# A Helical Minibinder on a Cyclophilin-like Domain

The target is a cyclophilin TM1367-like domain-containing protein from a Candidatus Bathyarchaeota archaeon. Its site spans several strands with neighbouring loops and helical residues, and faces two helices of a 73-residue binder. Both the structures and the binding outcomes described here are computed, not measured.

Target sequence: MIRLASPSRIPIKIFVEDVGESRGELILFLAPKTVNMIVKALPLEGKIVKLEGEIYFLTPIKTGVEKGKDTVEPGTIAYWPQANAICIFYEGMRLYGKVNIIGKILENLEVFREAKNSGIIRVEKG

Starting binder: QEEEETLEDYERRQERLFNAISALLKRRKAELREMRRKQRERGGPPTEEDRAEARRARERFERDQFNVIEALQ

This is the structural model for those sequences.
Amino acid sequence: MIRLASPSRIPIKIFVEDVGESRGELILFLAPKTVNMIVKALPLEGKIVKLEGEIYFLTPIKTGVEKGKDTVEPGTIAYWPQANAICIFYEGMRLYGKVNIIGKILENLEVFREAKNSGIIRVEKG
Amino acid sequence: QEEEETLEDYERRQERLFNAISALLKRRKAELREMRRKQRERGGPPTEEDRAEARRARERFERDQFNVIEALQ
Repeated sequence: MIRLASPSRIPIKIFVEDVGESRGELILFLAPKTVNMIVKALPLEGKIVKLEGEIYFLTPIKTGVEKGKDTVEPGTIAYWPQANAICIFYEGMRLYGKVNIIGKILENLEVFREAKNSGIIRVEKG
Repeated sequence: QEEEETLEDYERRQERLFNAISALLKRRKAELREMRRKQRERGGPPTEEDRAEARRARERFERDQFNVIEALQ
């Protein structure tokens, strides 16, 4: 009997209101507990905090550091435990704290560079 | 129930946090504009002192953001 494994990469669509859409994936093995909690909470929506090289939005998800990293590359999707936030980095950088890397952007990373503070972001499974 | 946050409480807390972070961003934008203005008046390429000042300002912003999140979360 052949047993099918659960998907380790979960496709997501990301919409930035008045800008466009992007595609990415959440990657289970990078932070299994964190990714499972996020997938179960989709769809998620929030106001964008626009920083230099990244955006983030606050979520109701509360979990701790899981395989924490303080360096990220362009296209990284991460969860920031301190702020209960999901971050999307469009530039690489060294971070003040640690994040749980949970996935990557696959298409249209520039949507996040064009995003504005207080803009609306929505993340869906798919 | 006593340890669970209502949707309304969560949204209010998020709004306060977002507003506080946005205020920090507004101040950082003003600070960067002033640094750029001073460099333009002096002319020439950025100096090592310019780069050090920019680095310190970014570190201060990151620390302030961290502290706001800790205080309001």

Each trial is compared with the parent sequence, the best design so far. Residues belong to the binder unless marked as the target's.

## Helix contacts with the strands and loops

Trial 1 makes p.Leu25Ala + p.Gln65Arg. Leu25, in helix 1, rests on target Leu51; Gln65, in helix 2, contacts target Trp80 and hydrogen-bonds to target Tyr56. The predicted verdict is a large loss. Ala25 only grazes Leu51, and Arg65 retains Trp80 alone. A long, charged side chain may suit this aromatic patch poorly.

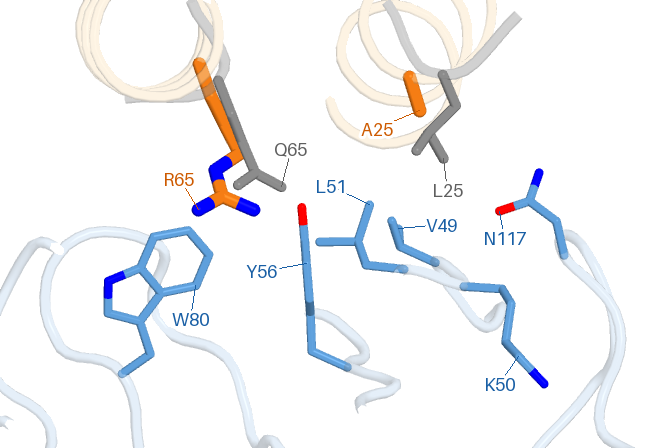
Changes p.Leu25Ala + p.Gln65Arg near target Leu51, Tyr56 and Trp80, with old side chains gray, new ones orange and target residues blue. Here and below, any dashes link polar atoms that lie close in one sampled model; the text counts only contacts that most of the models share.

Trial 2 makes p.Tyr10Lys + p.Glu62Asp + p.Glu70Asp. Tyr10, in helix 1, lies against target Thr59 and Pro60, hydrogen-bonding to the former's backbone. In helix 2, Glu62 meets target Tyr96 and Glu70 brushes target Gln82. Modelling suggests much looser binding. No reliable pose emerges; losing the tyrosine ring may contribute.

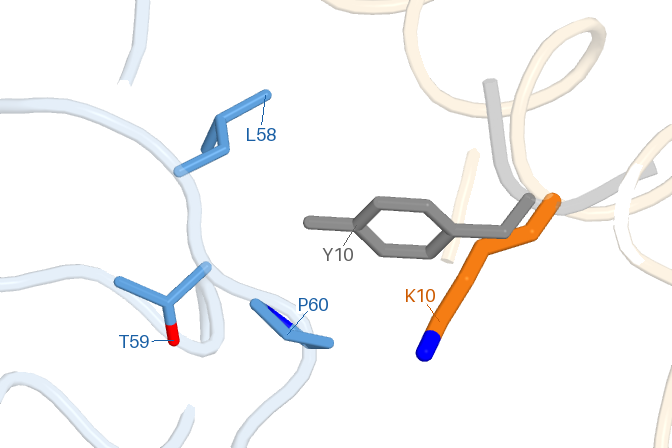
Change p.Tyr10Lys, laid onto the earlier pose, near target Leu58, Thr59 and Pro60.

Trial 3 alters helix 1 with p.Phe18Trp + p.Leu25Phe + p.Arg28Met. Phe18 covers target Lys47, Val49 and Ser118, Leu25 meets target Leu51, and Arg28 forms a salt bridge with target Glu52. The predicted interface is far worse. The binder's placement becomes uncertain, perhaps because larger aromatics crowd the strand.

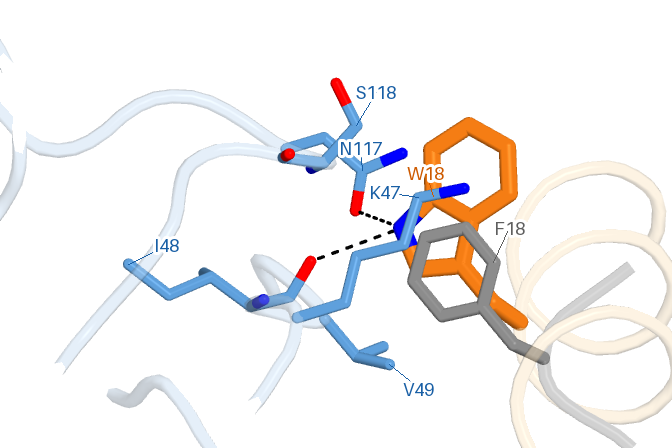
Change p.Phe18Trp near target Lys47, Val49 and Ser118.

Trial 4 makes p.Ala20Asp + p.Ser22Ala + p.Leu25Ala in helix 1. Ala20 has no steady partner, Ser22 hydrogen-bonds to target Asn117, and Leu25 touches target Leu51. Predicted binding deteriorates sharply. No dependable pose remains, and the missing serine hydroxyl is one possible cause.

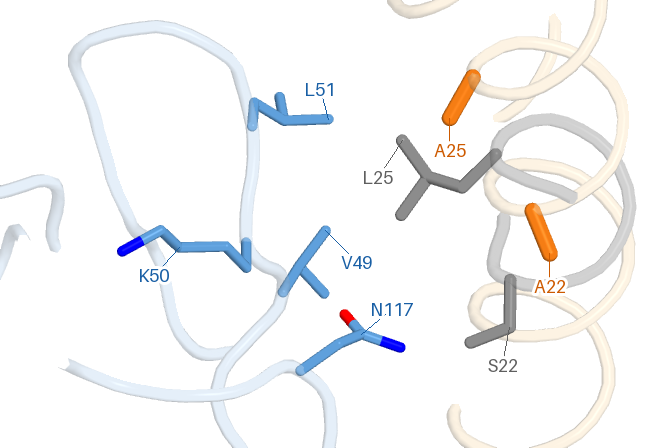
Changes p.Ser22Ala + p.Leu25Ala near target Leu51 and Asn117.

Trial 5 pairs p.Phe18His + p.Ile21Leu. Phe18 sits on target Lys47, Val49 and Ser118, and Ile21, a turn further along, on target Val49 and Tyr56. The computed verdict is neutral. His18 keeps its neighbours and adds a hydrogen bond to Ser118, while Leu21 retains only Tyr56. These effects may offset each other.

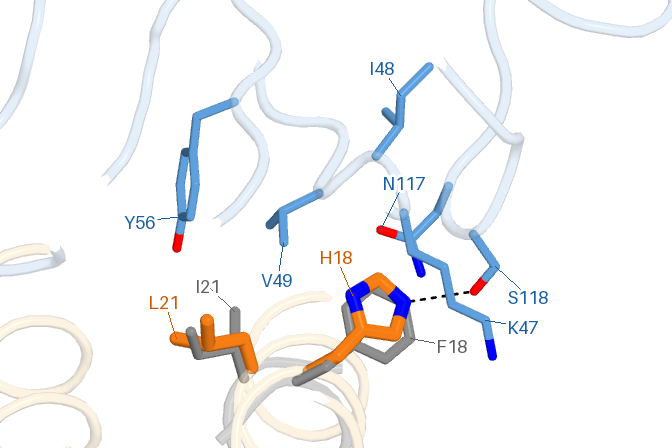
Changes p.Phe18His + p.Ile21Leu near target Val49, Tyr56 and Ser118.

Trial 6 alters helix 2 with p.Glu62Leu + p.Gln65Arg + p.Phe66Asn. Glu62 touches target Tyr96, Gln65 target Tyr56 and Trp80, and Phe66 target Gln82 and Tyr96. The model points to much weaker binding. Leu62 keeps its contact, Asn66 loses Tyr96, and Arg65 trades Tyr56 for target Leu51. Arginine at 65 is again a suspect.

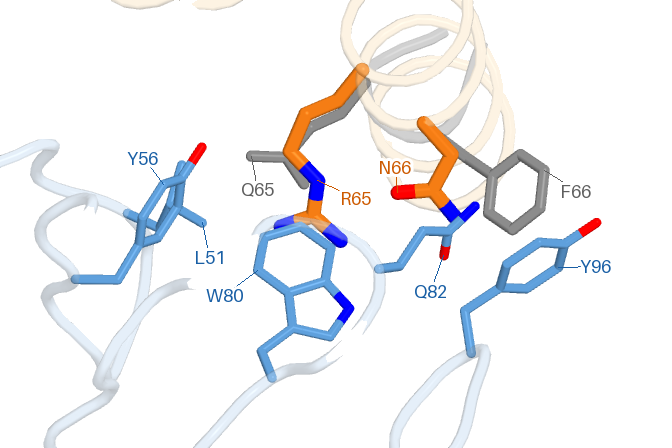
Changes p.Gln65Arg + p.Phe66Asn near target Tyr56, Trp80, Gln82 and Tyr96.

## Helix 1 along the target's strand

Trial 7 makes p.Gln1Met + p.Phe18His + p.Lys26Glu. Phe18 contacts target Lys47, Val49 and Ser118; terminal Gln1 and helix 1's Lys26 have no steady partners. The predicted interface is better, and this becomes the parent sequence. Only His18 gains a contact, hydrogen-bonding to Ser118. A ring that both packs and bonds plausibly suits this partly polar spot, though the other changes may contribute.

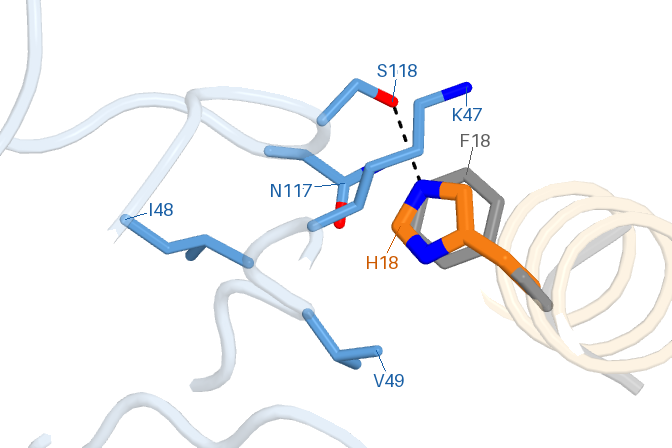
Change p.Phe18His near target Lys47, Val49 and Ser118.

Trial 8 combines p.Ile21Leu + p.Leu25Ala. Ile21 lies on target Val49 and Tyr56, and Leu25 on target Leu51. Predicted binding improves, and both changes join the parent sequence. Leu21 keeps Tyr56, while Ala25 merely skims the surface. Glu26 and the Ser22 backbone now hydrogen-bond to target Asn117, and Leu32 reaches target Glu52. The Arg28 salt bridge, Gln65's hydrogen bond and His18's contact with Val49 disappear. Less bulk may let helix 1 settle differently, so Ala25 is not inherently harmful.

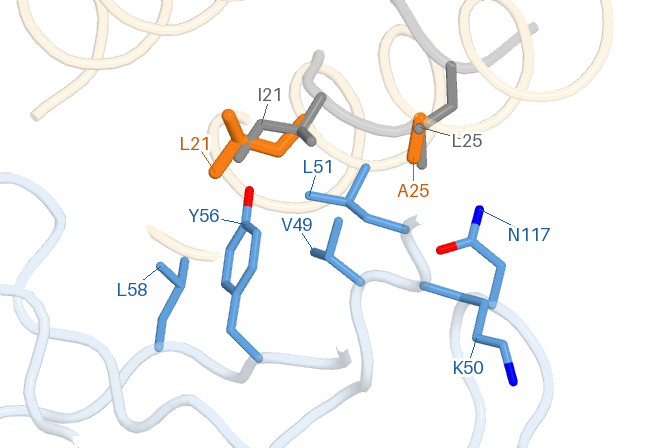
Changes p.Ile21Leu + p.Leu25Ala near target Val49, Leu51, Tyr56 and Asn117.

## Charged partners and aromatic surfaces

Trial 9 makes p.Arg28Glu + p.Arg36Tyr + p.Phe66Leu. Arg28 now lacks a steady partner, Arg36 in helix 1 pairs with target Glu52, and Phe66 touches target Gln82. The predicted verdict is a loss. Leu66 adds target Tyr96 and Glu28 grazes target Leu51, but Tyr36 is disengaged. Removing positive charge near Glu52 is a plausible cost.

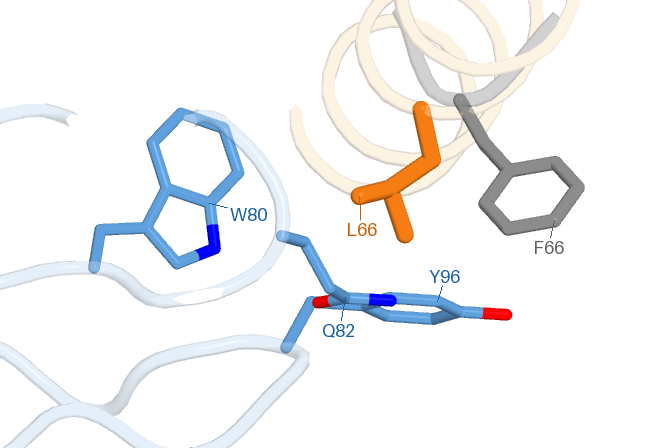
Change p.Phe66Leu near target Trp80, Gln82 and Tyr96.

Trial 10 makes p.His18Phe + p.Glu62Arg. His18 contacts target Lys47 and hydrogen-bonds to target Ser118; Glu62 rests on target Tyr96. The modelled complex suggests looser binding. Arg62 gains a salt bridge with target Glu54 and Phe18 regains target Val49, but the Ser118 bond and Ser22's backbone bond vanish. This fits a preference for histidine without isolating it.

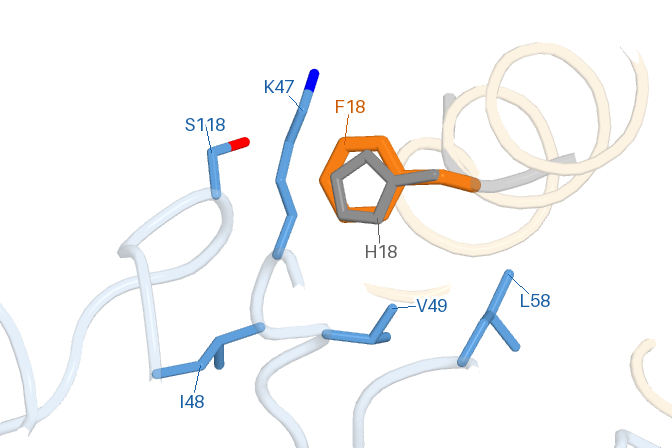
Change p.His18Phe near target Lys47, Val49 and Ser118.

Trial 11 makes p.Leu21Tyr + p.Glu26Thr + p.Arg36His, whose original residues engage target Tyr56, Asn117 and Glu52, respectively. The computed interface is far worse. The binder adopts a different pose, with Thr26 hydrogen-bonding to target Gln82 and neither Tyr21 nor His36 in steady contact. Disturbing these anchors together probably unseats helix 1.

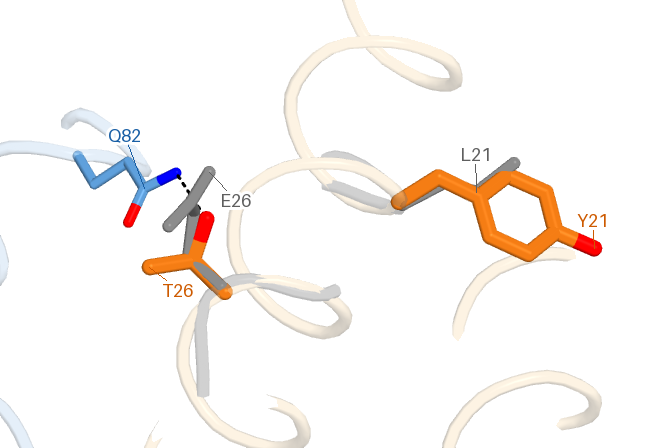
Changes p.Leu21Tyr + p.Glu26Thr, with the old binder laid onto the new pose and target Gln82 drawn.

Trial 12 makes p.Leu17Ile + p.Leu21Tyr + p.Glu26Gln in helix 1, where the original residues meet target Leu58, Tyr56 and Asn117, respectively. Predicted binding declines. Ile17 keeps Leu58, and Tyr21 spreads across target Val49, Tyr56, Leu58, Trp80 and Ala83. Yet both Gln26 and the Ser22 backbone lack their hydrogen bonds to Asn117. The larger ring may nudge the helix away from that loop.

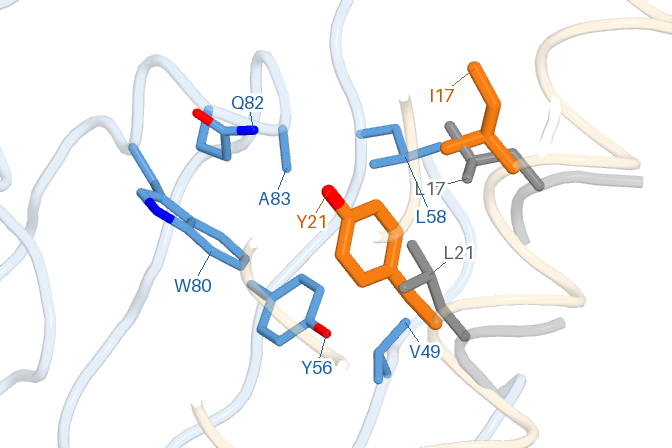
Changes p.Leu17Ile + p.Leu21Tyr near target Val49, Tyr56, Leu58 and Trp80.

## Helix 2 and the interface rim

Trial 13 makes p.Arg28Tyr + p.Phe66Gln + p.Val68Ile. Phe66 contacts target Gln82; Arg28 and helix 2's Val68 have no steady partners. The predicted verdict is neutral. Gln66 keeps Gln82, Tyr28 brushes target Leu51, and Ile68 stays clear. Lys29 gains contacts around Leu51, while the Ser22 backbone and Arg58 lose hydrogen bonds. Position 66 apparently needs no ring.

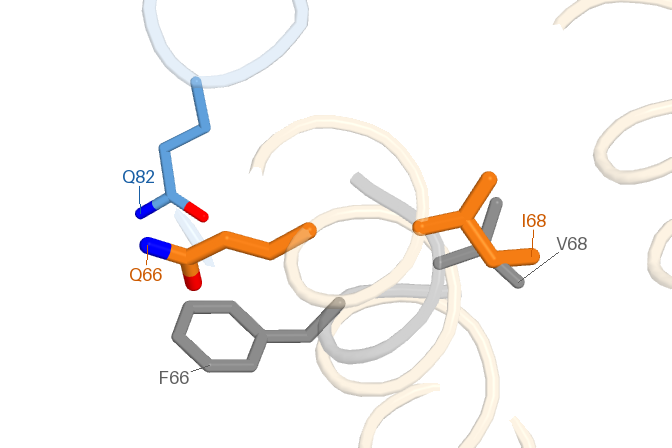
Changes p.Phe66Gln + p.Val68Ile with target Gln82.

Trial 14 pairs p.Arg36Glu + p.Gln65Ile. Arg36 bridges to target Glu52, and Gln65 lies against target Trp80. Modelling indicates much looser binding. Ile65 keeps Trp80, but the salt bridge goes, along with Leu21's contact with target Tyr56 and hydrogen bonds to target Asn117. Repulsion between Glu36 and Glu52 may outweigh new contacts from Arg58 and Glu62.

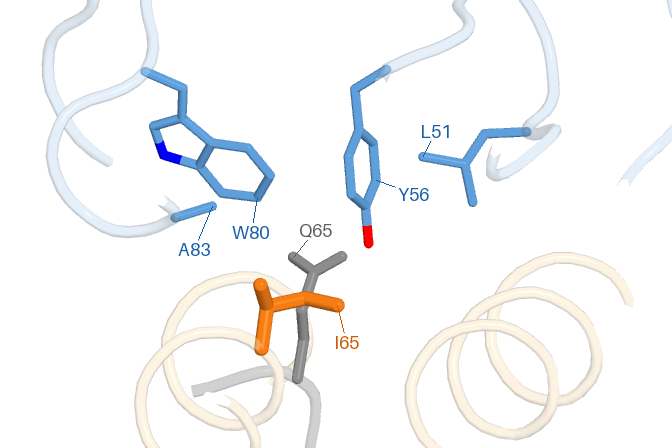
Change p.Gln65Ile near target Tyr56 and Trp80.

Trial 15 makes p.Phe66Gln + p.Gln73Asn. Phe66 meets target Gln82, while terminal Gln73 grazes target Ala83 and Asn84. The predicted interface is about equal. Gln66 has no steady contact, but Asn73 hydrogen-bonds to Asn84 and the Gln82 backbone, possibly compensating.

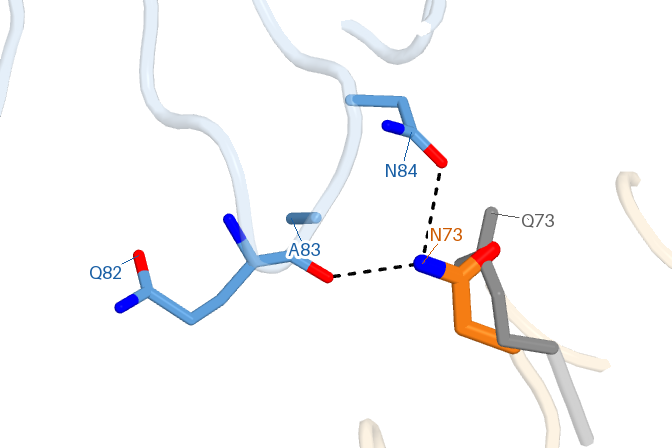
Change p.Gln73Asn near target Gln82, Ala83 and Asn84.

Trial 16 makes p.Glu26Pro + p.Glu62Ala + p.Gln73His. Glu26 hydrogen-bonds to target Asn117, Glu62 touches target Tyr96, and Gln73 skims target Ala83 and Asn84. Predicted binding deteriorates greatly. Ala62 keeps Tyr96 and His73 brushes Asn84, but Pro26 is disengaged and Arg36 loses its salt bridge. Proline, lacking a backbone NH, probably distorts helix 1.

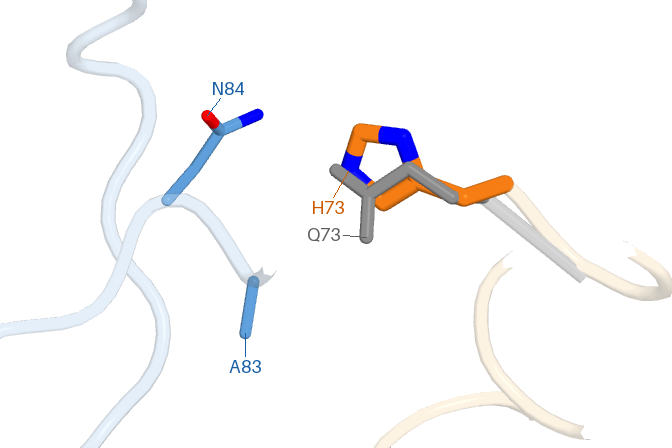
Change p.Gln73His near target Ala83 and Asn84.

## What the target wants

The best design comes from trial 8 and carries p.Gln1Met + p.Phe18His + p.Ile21Leu + p.Leu25Ala + p.Lys26Glu. Its predicted binding is far better than the starting binder's, with a confidently modelled interface.

Final binder: MEEEETLEDYERRQERLHNALSALAERRKAELREMRRKQRERGGPPTEEDRAEARRARERFERDQFNVIEALQ

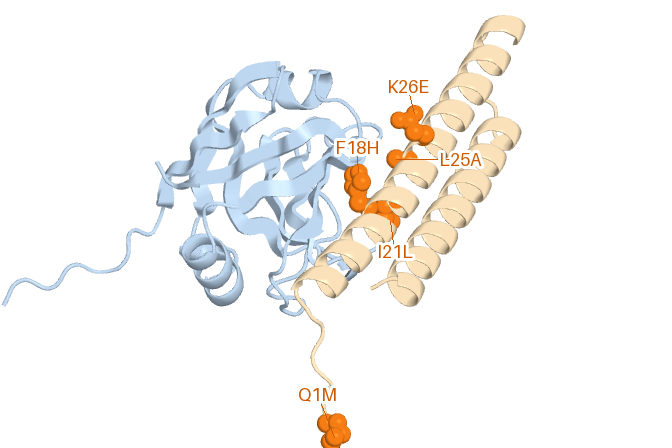
The final complex, with the target pale blue, the binder pale orange and side chains that differ from the start as orange spheres.

On helix 1, the predictions favor a polar ring, His18, beside target Ser118, and aliphatic Leu21 on target Tyr56, paired with a small Ala25. Ser22 and Glu26 supply hydrogen bonds to target Asn117, and Leu17 covers target Leu58. Charges are complementary: Glu15 meets target Lys47, and Arg36 meets target Glu52.

On helix 2, Phe61 packs against target Leu51, Glu62 against target Tyr96, and Gln65 and Ile69 against target Trp80, while Arg58 hydrogen-bonds to the backbone of target Arg94. The predictions favor keeping Glu62 and Gln65, whereas position 66 tolerates glutamine.

Because changes come in groups, the cautions remain inferences. The predictions argue against tyrosine at 21, proline at 26, arginine at 65 and losing the positive charge at 36. They favor preserving the polar anchors over simply adding bulk.